The target is a GIY-YIG domain-containing protein from Gammaproteobacteria. The site in question spans helices and neighbouring strands, and the binder is a nanobody.

Target sequence: MVASSYWVYILLCENNTYYTGCTNNLEKRYLSHIDGTGRCKYTRSFKPIKIAQSWEIKEGKGRAMKVEHYIKKLSRSEKDKLVKEPTMLDLKLI

Starting nanobody: QVQLVESGGGMVQPGGSLRLSCAASGFTSGISFSSWVRRAPGKGPEWVSTINSDGSLTSYAESVEGRFTISRDNAKNTLYLQMNSLKPEDTALYYCAKQVFGGGKPAKDYWGQGTQVTVSS

The predicted pose of the binder on its target:
Amino acid sequence: MVASSYWVYILLCENNTYYTGCTNNLEKRYLSHIDGTGRCKYTRSFKPIKIAQSWEIKEGKGRAMKVEHYIKKLSRSEKDKLVKEPTMLDLKLI
Amino acid sequence: QVQLVESGGGMVQPGGSLRLSCAASGFTSGISFSSWVRRAPGKGPEWVSTINSDGSLTSYAESVEGRFTISRDNAKNTLYLQMNSLKPEDTALYYCAKQVFGGGKPAKDYWGQGTQVTVSS
Repeated sequence: MVASSYWVYILLCENNTYYTGCTNNLEKRYLSHIDGTGRCKYTRSFKPIKIAQSWEIKEGKGRAMKVEHYIKKLSRSEKDKLVKEPTMLDLKLI
Repeated sequence: QVQLVESGGGMVQPGGSLRLSCAASGFTSGISFSSWVRRAPGKGPEWVSTINSDGSLTSYAESVEGRFTISRDNAKNTLYLQMNSLKPEDTALYYCAKQVFGGGKPAKDYWGQGTQVTVSS
């Protein structure tokens, strides 16, 4: 069995806000945010300017969704810290 | 060590064509996007186009769509921008940029030094 990696990511958007998502194909999902062909209303309104940070989640989709949910609830200041020092995520999730 | 070196800039007349190249070296594995970004005199950077690592996905700014084509040759580690129907407004310093991410590491942006494109009579 070849397991697909799941990714949790933070985008920096043109309005200086963060968008958090997860996906099994980071390249395809990011380009769909850029060109507006994805099903995300937020990034259609505020286009991403870059991927600010990403994490590969080897434990699968369910774990990736829990990580995504955790990050979405963080304050801007807490997200700034994770973007700068991504290894801090492991210390905060369990 | 990653290096990006642009070439192919020059002076052309309005309506002309030019092909820019960006040679990449020292690239490590991972997810990446390659982009062209331009800076006109006295202005900030303007995104032009982006292509993914295998070339299957591309995107363009409205101002260049239909006139410019981004492509890559992975055997040569080279990114291209074919510019057709050039206008004076396309005059700028053109940068090759690459964003690399994955493996739990901070995303890294790499920039070349730029190649000048001048469109005038």

All structures and effects on binding here are computed guesses, presumably reasonable but never measured. Each design is compared with the reference, meaning the best design so far. Initially that is the starting nanobody, which has no reliable placement on the target.

With leucine in place of Phe101 in CDR3, the binder is predicted to bind the target more avidly. Leu101 rests against the target's Ile51, a natural partner for an aliphatic side chain. It may fit where the ring does not, though there is no trustworthy earlier pose to compare. This design becomes the reference.

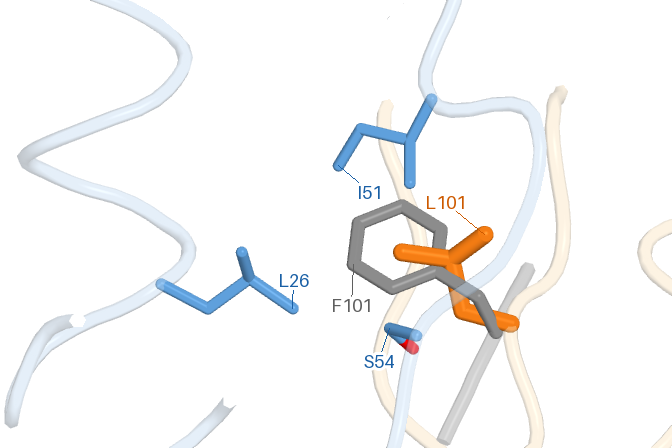
Leucine (orange) in place of Phe101 (gray), with the target's Leu26, Ile51 and Ser54 in blue. Throughout, dashed lines are the polar contacts of just the one model drawn; the text goes by what most predictions agree on, which may be fewer bonds.

Between the reference and a design with arginine in place of Leu57 in CDR2, the better predicted binder is the reference, by far. Leu57 lies against the target's Glu27 and Lys28, whereas the variant has no dependable pose. Arginine could in principle pair with the glutamate, but leucine's compact nonpolar shape seems to matter more.

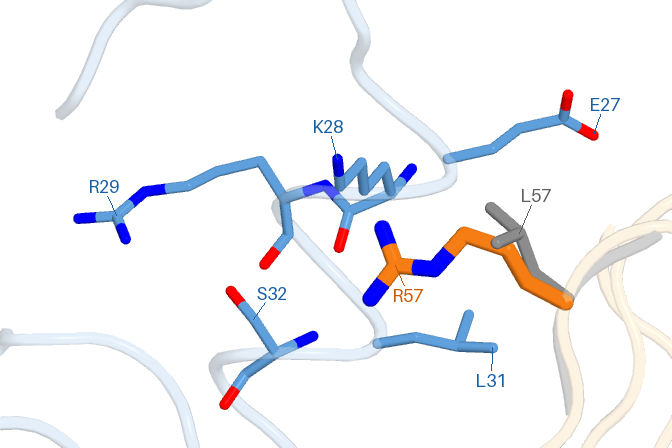
Arginine in place of Leu57, overlaid on the earlier pose beside the target's Glu27, Lys28 and Leu31.

With aspartate in place of Ser32 in CDR1, the modelled grip is about as tight as before. Either residue only grazes the target's Glu27, which probably explains why the added negative charge is tolerated. The reference keeps serine.

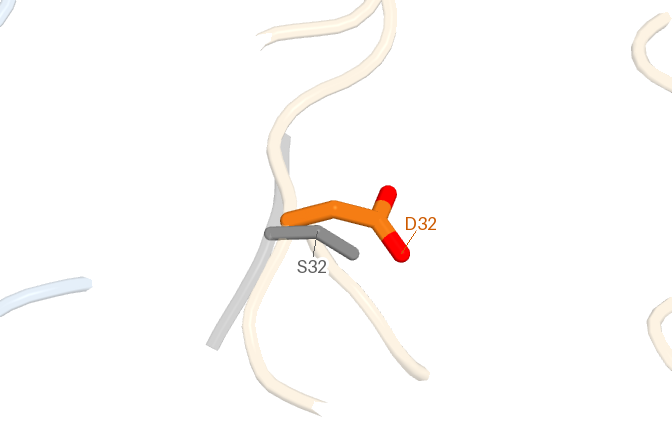
Aspartate in place of the binder's Ser32, with no target residue close enough to draw.

Glutamate in place of Asn52 in CDR2 amounts to a large predicted setback. The neutral Asn52 sits against the target's Glu27, and the variant cannot be placed with confidence. Repulsion between neighbouring carboxylates is a likely cause.

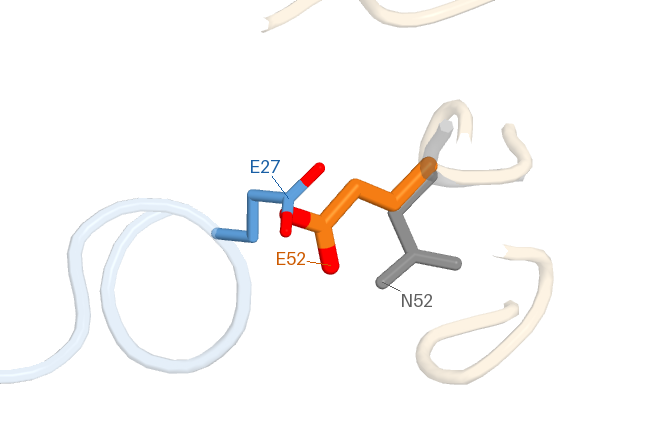
Glutamate in place of Asn52, overlaid on the earlier pose beside the target's Glu27.

With valine in place of Phe33 in CDR1, the binder is expected to bind less avidly. The ring nestles among the target's Glu27, Tyr30, Leu31 and Ile51, bridging helix and strand. Valine is hydrophobic too, but presumably too short to fill that space, and the pose becomes uncertain.

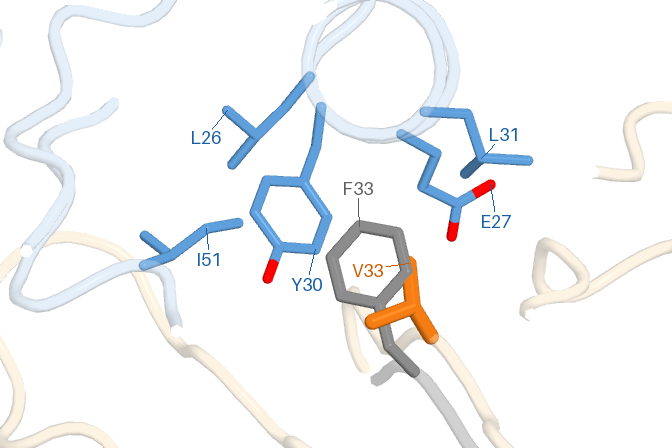
Valine in place of Phe33, with the target's Glu27, Tyr30, Leu31 and Ile51.

Between the reference and a design with serine in place of Lys105 in CDR3, neither is predicted to bind better. Lys105 hydrogen-bonds through its backbone to the target's Gln53, while serine just brushes that residue and Pro86. The lysine side chain looks dispensable, but the reference retains it.

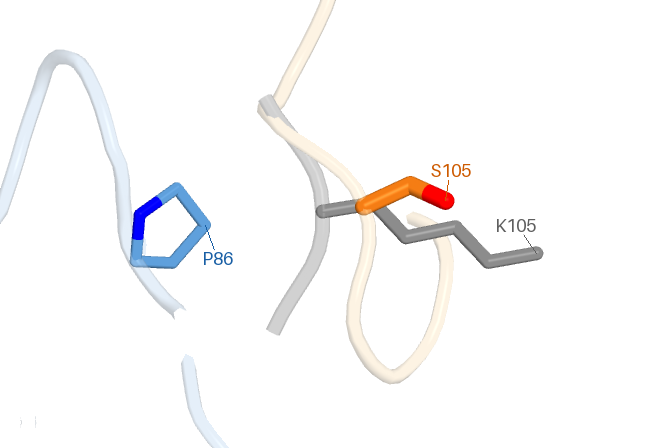
Serine in place of Lys105, near the target's Pro86.

With threonine in place of Asp109 in CDR3, the computed grip is far looser. Asp109 forms a salt bridge with the target's Lys50. Uncharged threonine cannot replace that pairing, which plausibly explains why no convincing pose remains.

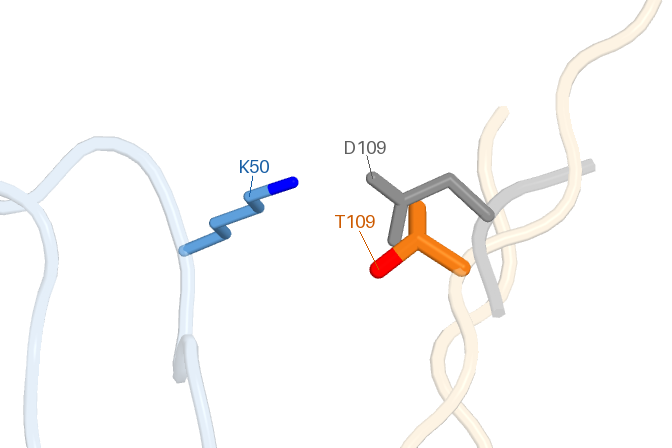
Threonine in place of Asp109, near the target's Lys50.

Asparagine in place of Ser59 in CDR2, together with serine in place of Gly104 in CDR3, is a major predicted setback. Ser59 touches the target's Leu31 and hydrogen-bonds to its Asp35, while Gly104 makes a backbone-to-backbone hydrogen bond with the target's Ser54. The variant has no reliable placement, and either change could be responsible.

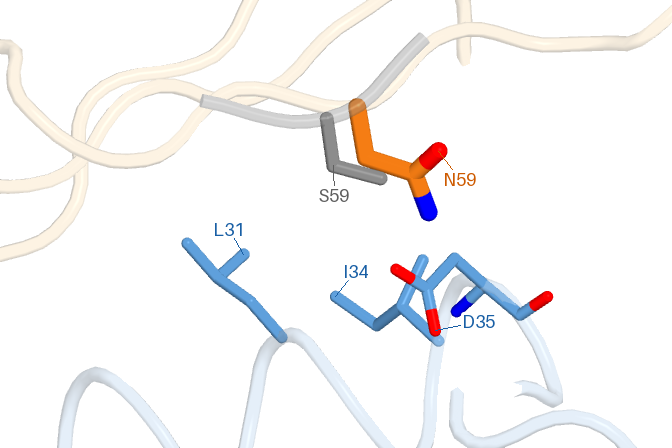
Asparagine in place of Ser59, with the target's Leu31, Ile34 and Asp35.

With glycine in place of Ser53 in CDR2 and proline in place of Ala107 in CDR3, the binder is predicted to bind far more avidly. Ala107 only skims the target's strand from Ile51 to Gln53, whereas proline settles onto Ala52 and Gln53 and may also stiffen CDR3. Glycine gives up Ser53's hydrogen bonds to the target's Glu27, but the binder's Asn52 now hydrogen-bonds to that glutamate.

Elsewhere, framework Trp47 gains contact with the target's Asp35, and the binder's Lys105 loses its backbone bond to the target's Gln53. Neither change can be credited alone, and both enter the new reference.

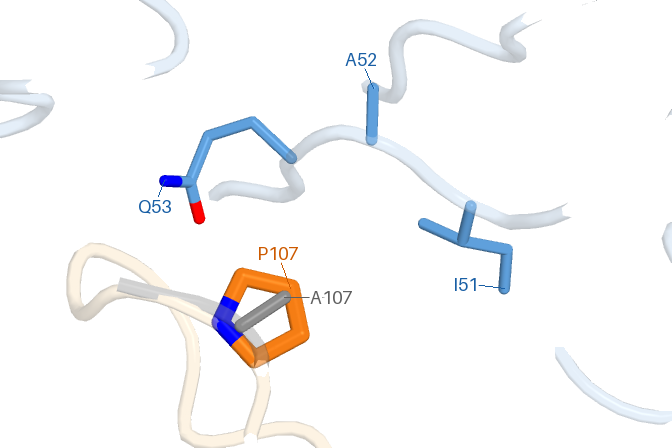
Proline in place of Ala107, with the target's Ile51, Ala52 and Gln53.

Between this reference and a design with isoleucine in place of Gln99 and leucine in place of Gly104, both in CDR3, the prediction strongly favors the reference. Gln99 hydrogen-bonds to the backbone of the target's Ile51, which an isoleucine side chain cannot do. Gly104 by now only grazes the target's Pro86 and Thr87. Losing the glutamine's bond could explain the variant's uncertain pose, but leucine's share cannot be separated.

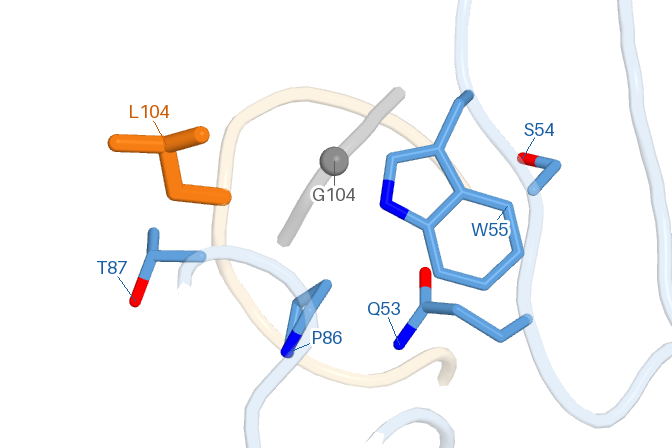
Leucine in place of Gly104, with the target's Ser54, Trp55, Pro86 and Thr87.

With phenylalanine in place of Leu57 in CDR2, the modelled grip is much looser. Leucine's packing against the target's Glu27 and Lys28 gives way to an unreliable pose. Since an aromatic ring and arginine both fare badly, the position seems to need leucine's shape as well as its hydrophobicity.

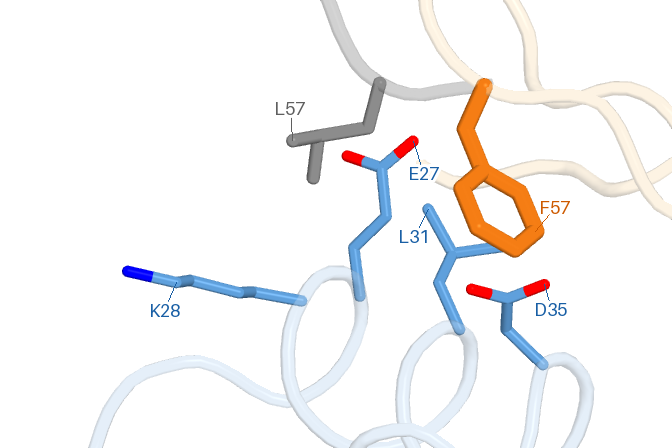
Phenylalanine in place of Leu57, with the target's Glu27, Lys28, Leu31 and Asp35.

Alanine in place of Ser59 in CDR2 is a neutral change in the prediction. Alanine still leans on the target's Asp35, though the hydrogen bond to it and the contact with the target's Leu31 are gone. The hydroxyl apparently contributes little. Serine stays in the reference.

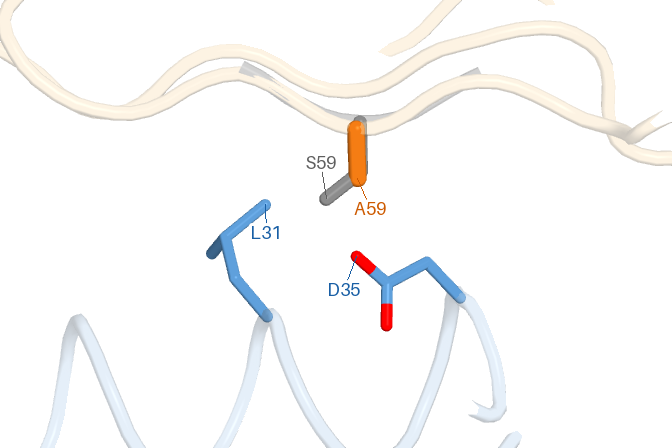
Alanine in place of Ser59, with the target's Leu31 and Asp35.

With phenylalanine in place of Thr50 in CDR2, the binder is expected to bind far less avidly. Thr50 already sits against the target's Ile34, and the variant finds no convincing placement. There is probably no room for a ring, however hydrophobic the partner.

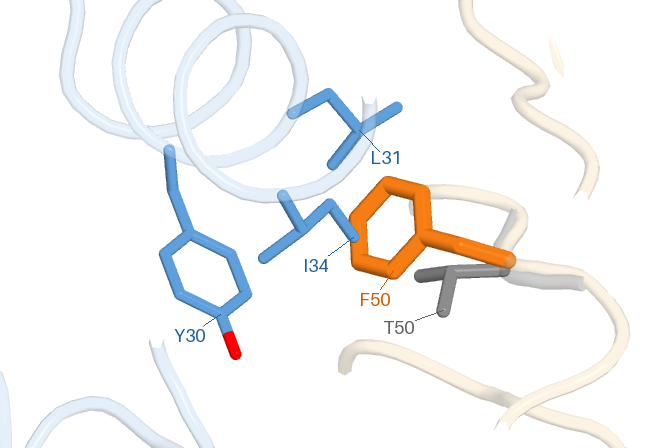
Phenylalanine in place of Thr50, overlaid on the earlier pose beside the target's Tyr30, Leu31 and Ile34.

Between the reference and a design with lysine in place of Phe33 in CDR1, the reference is much the better predicted binder. Lysine would bring a charge to where the ring meets the target's Tyr30, Leu31 and Ile51, and even with the target's Glu27 nearby, no dependable pose emerges. Taken with valine's result, this suggests a need for both bulk and nonpolar surface.

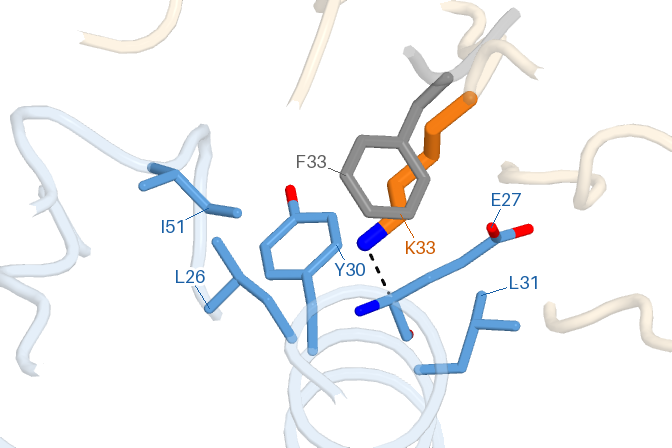
Lysine in place of Phe33, with the target's Glu27, Tyr30, Leu31 and Ile51.

With methionine in place of Pro106 and proline in place of Asp109, both in CDR3, the computed grip is far looser. Pro106 lightly touches the target's Gln53, Lys84 and Pro86, while Asp109 pairs with its Lys50. As with threonine, the acid is removed and the pose becomes doubtful, although moving a proline could also reshape the loop.

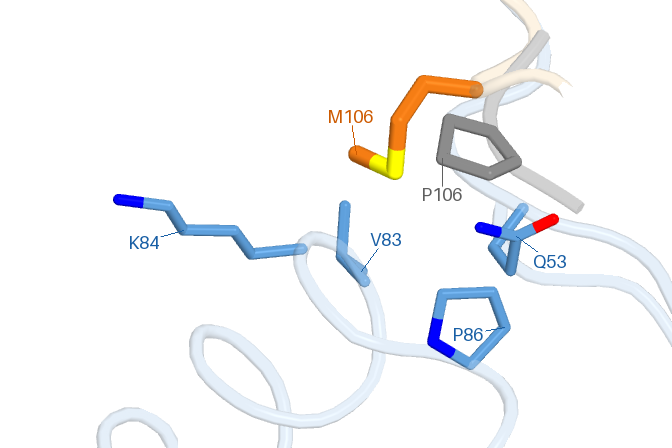
Methionine in place of Pro106, with the target's Gln53, Val83, Lys84 and Pro86.

Tryptophan in place of Gly104 in CDR3 is a predicted improvement. Where glycine merely brushes the target's Pro86 and Thr87, the indole lies against its Trp55, Leu89 and Leu91. Trp104 also recovers the backbone pairing with the target's Ser54 and hydrogen-bonds to the backbone of its Glu56. Combining a broad nonpolar face with hydrogen bonding likely suits this patch. Serine and leucine appear here only alongside other changes, so their own effects are unknown. The tryptophan is kept.

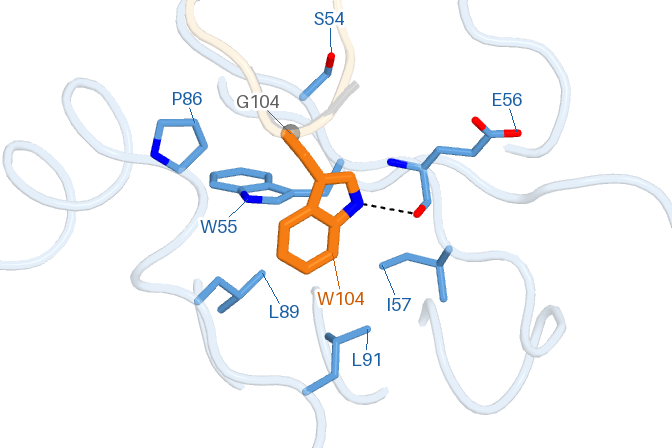
Tryptophan in place of Gly104, with the target's Ser54, Trp55, Glu56, Leu89 and Leu91.

That design is the best overall, carrying Gly53, Leu101, Trp104 and Pro107. It has a confidently modelled interface and is predicted to bind far better than the start.

Final nanobody: QVQLVESGGGMVQPGGSLRLSCAASGFTSGISFSSWVRRAPGKGPEWVSTINGDGSLTSYAESVEGRFTISRDNAKNTLYLQMNSLKPEDTALYYCAKQVLGGWKPPKDYWGQGTQVTVSS

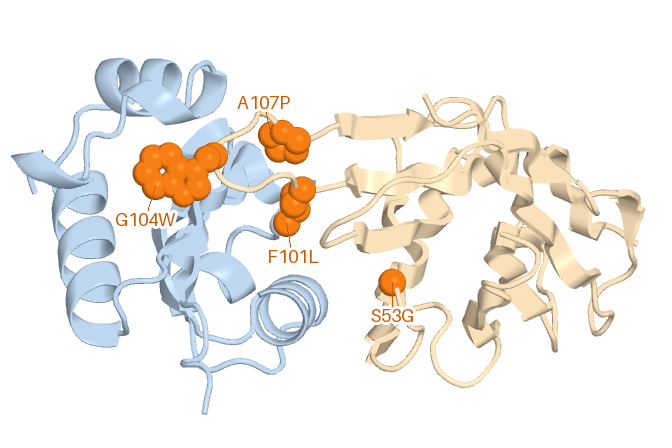
The whole final complex, with the target pale blue, the binder pale orange and the changed side chains as orange spheres.

Along the target's helix from Leu26 to Asp35, the predictions favor well-fitted nonpolar side chains on the binder: an aromatic ring at 33, leucine at 57, and leucine at 101, which reaches both Leu26 and Ile51 of the target. The binder's Ile31 and Trp47 add packing, though neither is tested. Position 50 appears to suit a small residue such as threonine, and 52 a neutral hydrogen-bond partner for the target's Glu27.

Along the strands, they favor tryptophan at 104, aspartate at 109 opposite the target's Lys50, and probably glutamine at 99 for its bond to the target's backbone. Proline at 107 is favored jointly with glycine at 53. Binder positions 32, 59 and 105 show some tolerance. The changes to avoid, on these predictions, are a small or charged residue at 33, a bulky ring at 50 or 57, arginine at 57, an acid at 52, and loss of the acid at 109.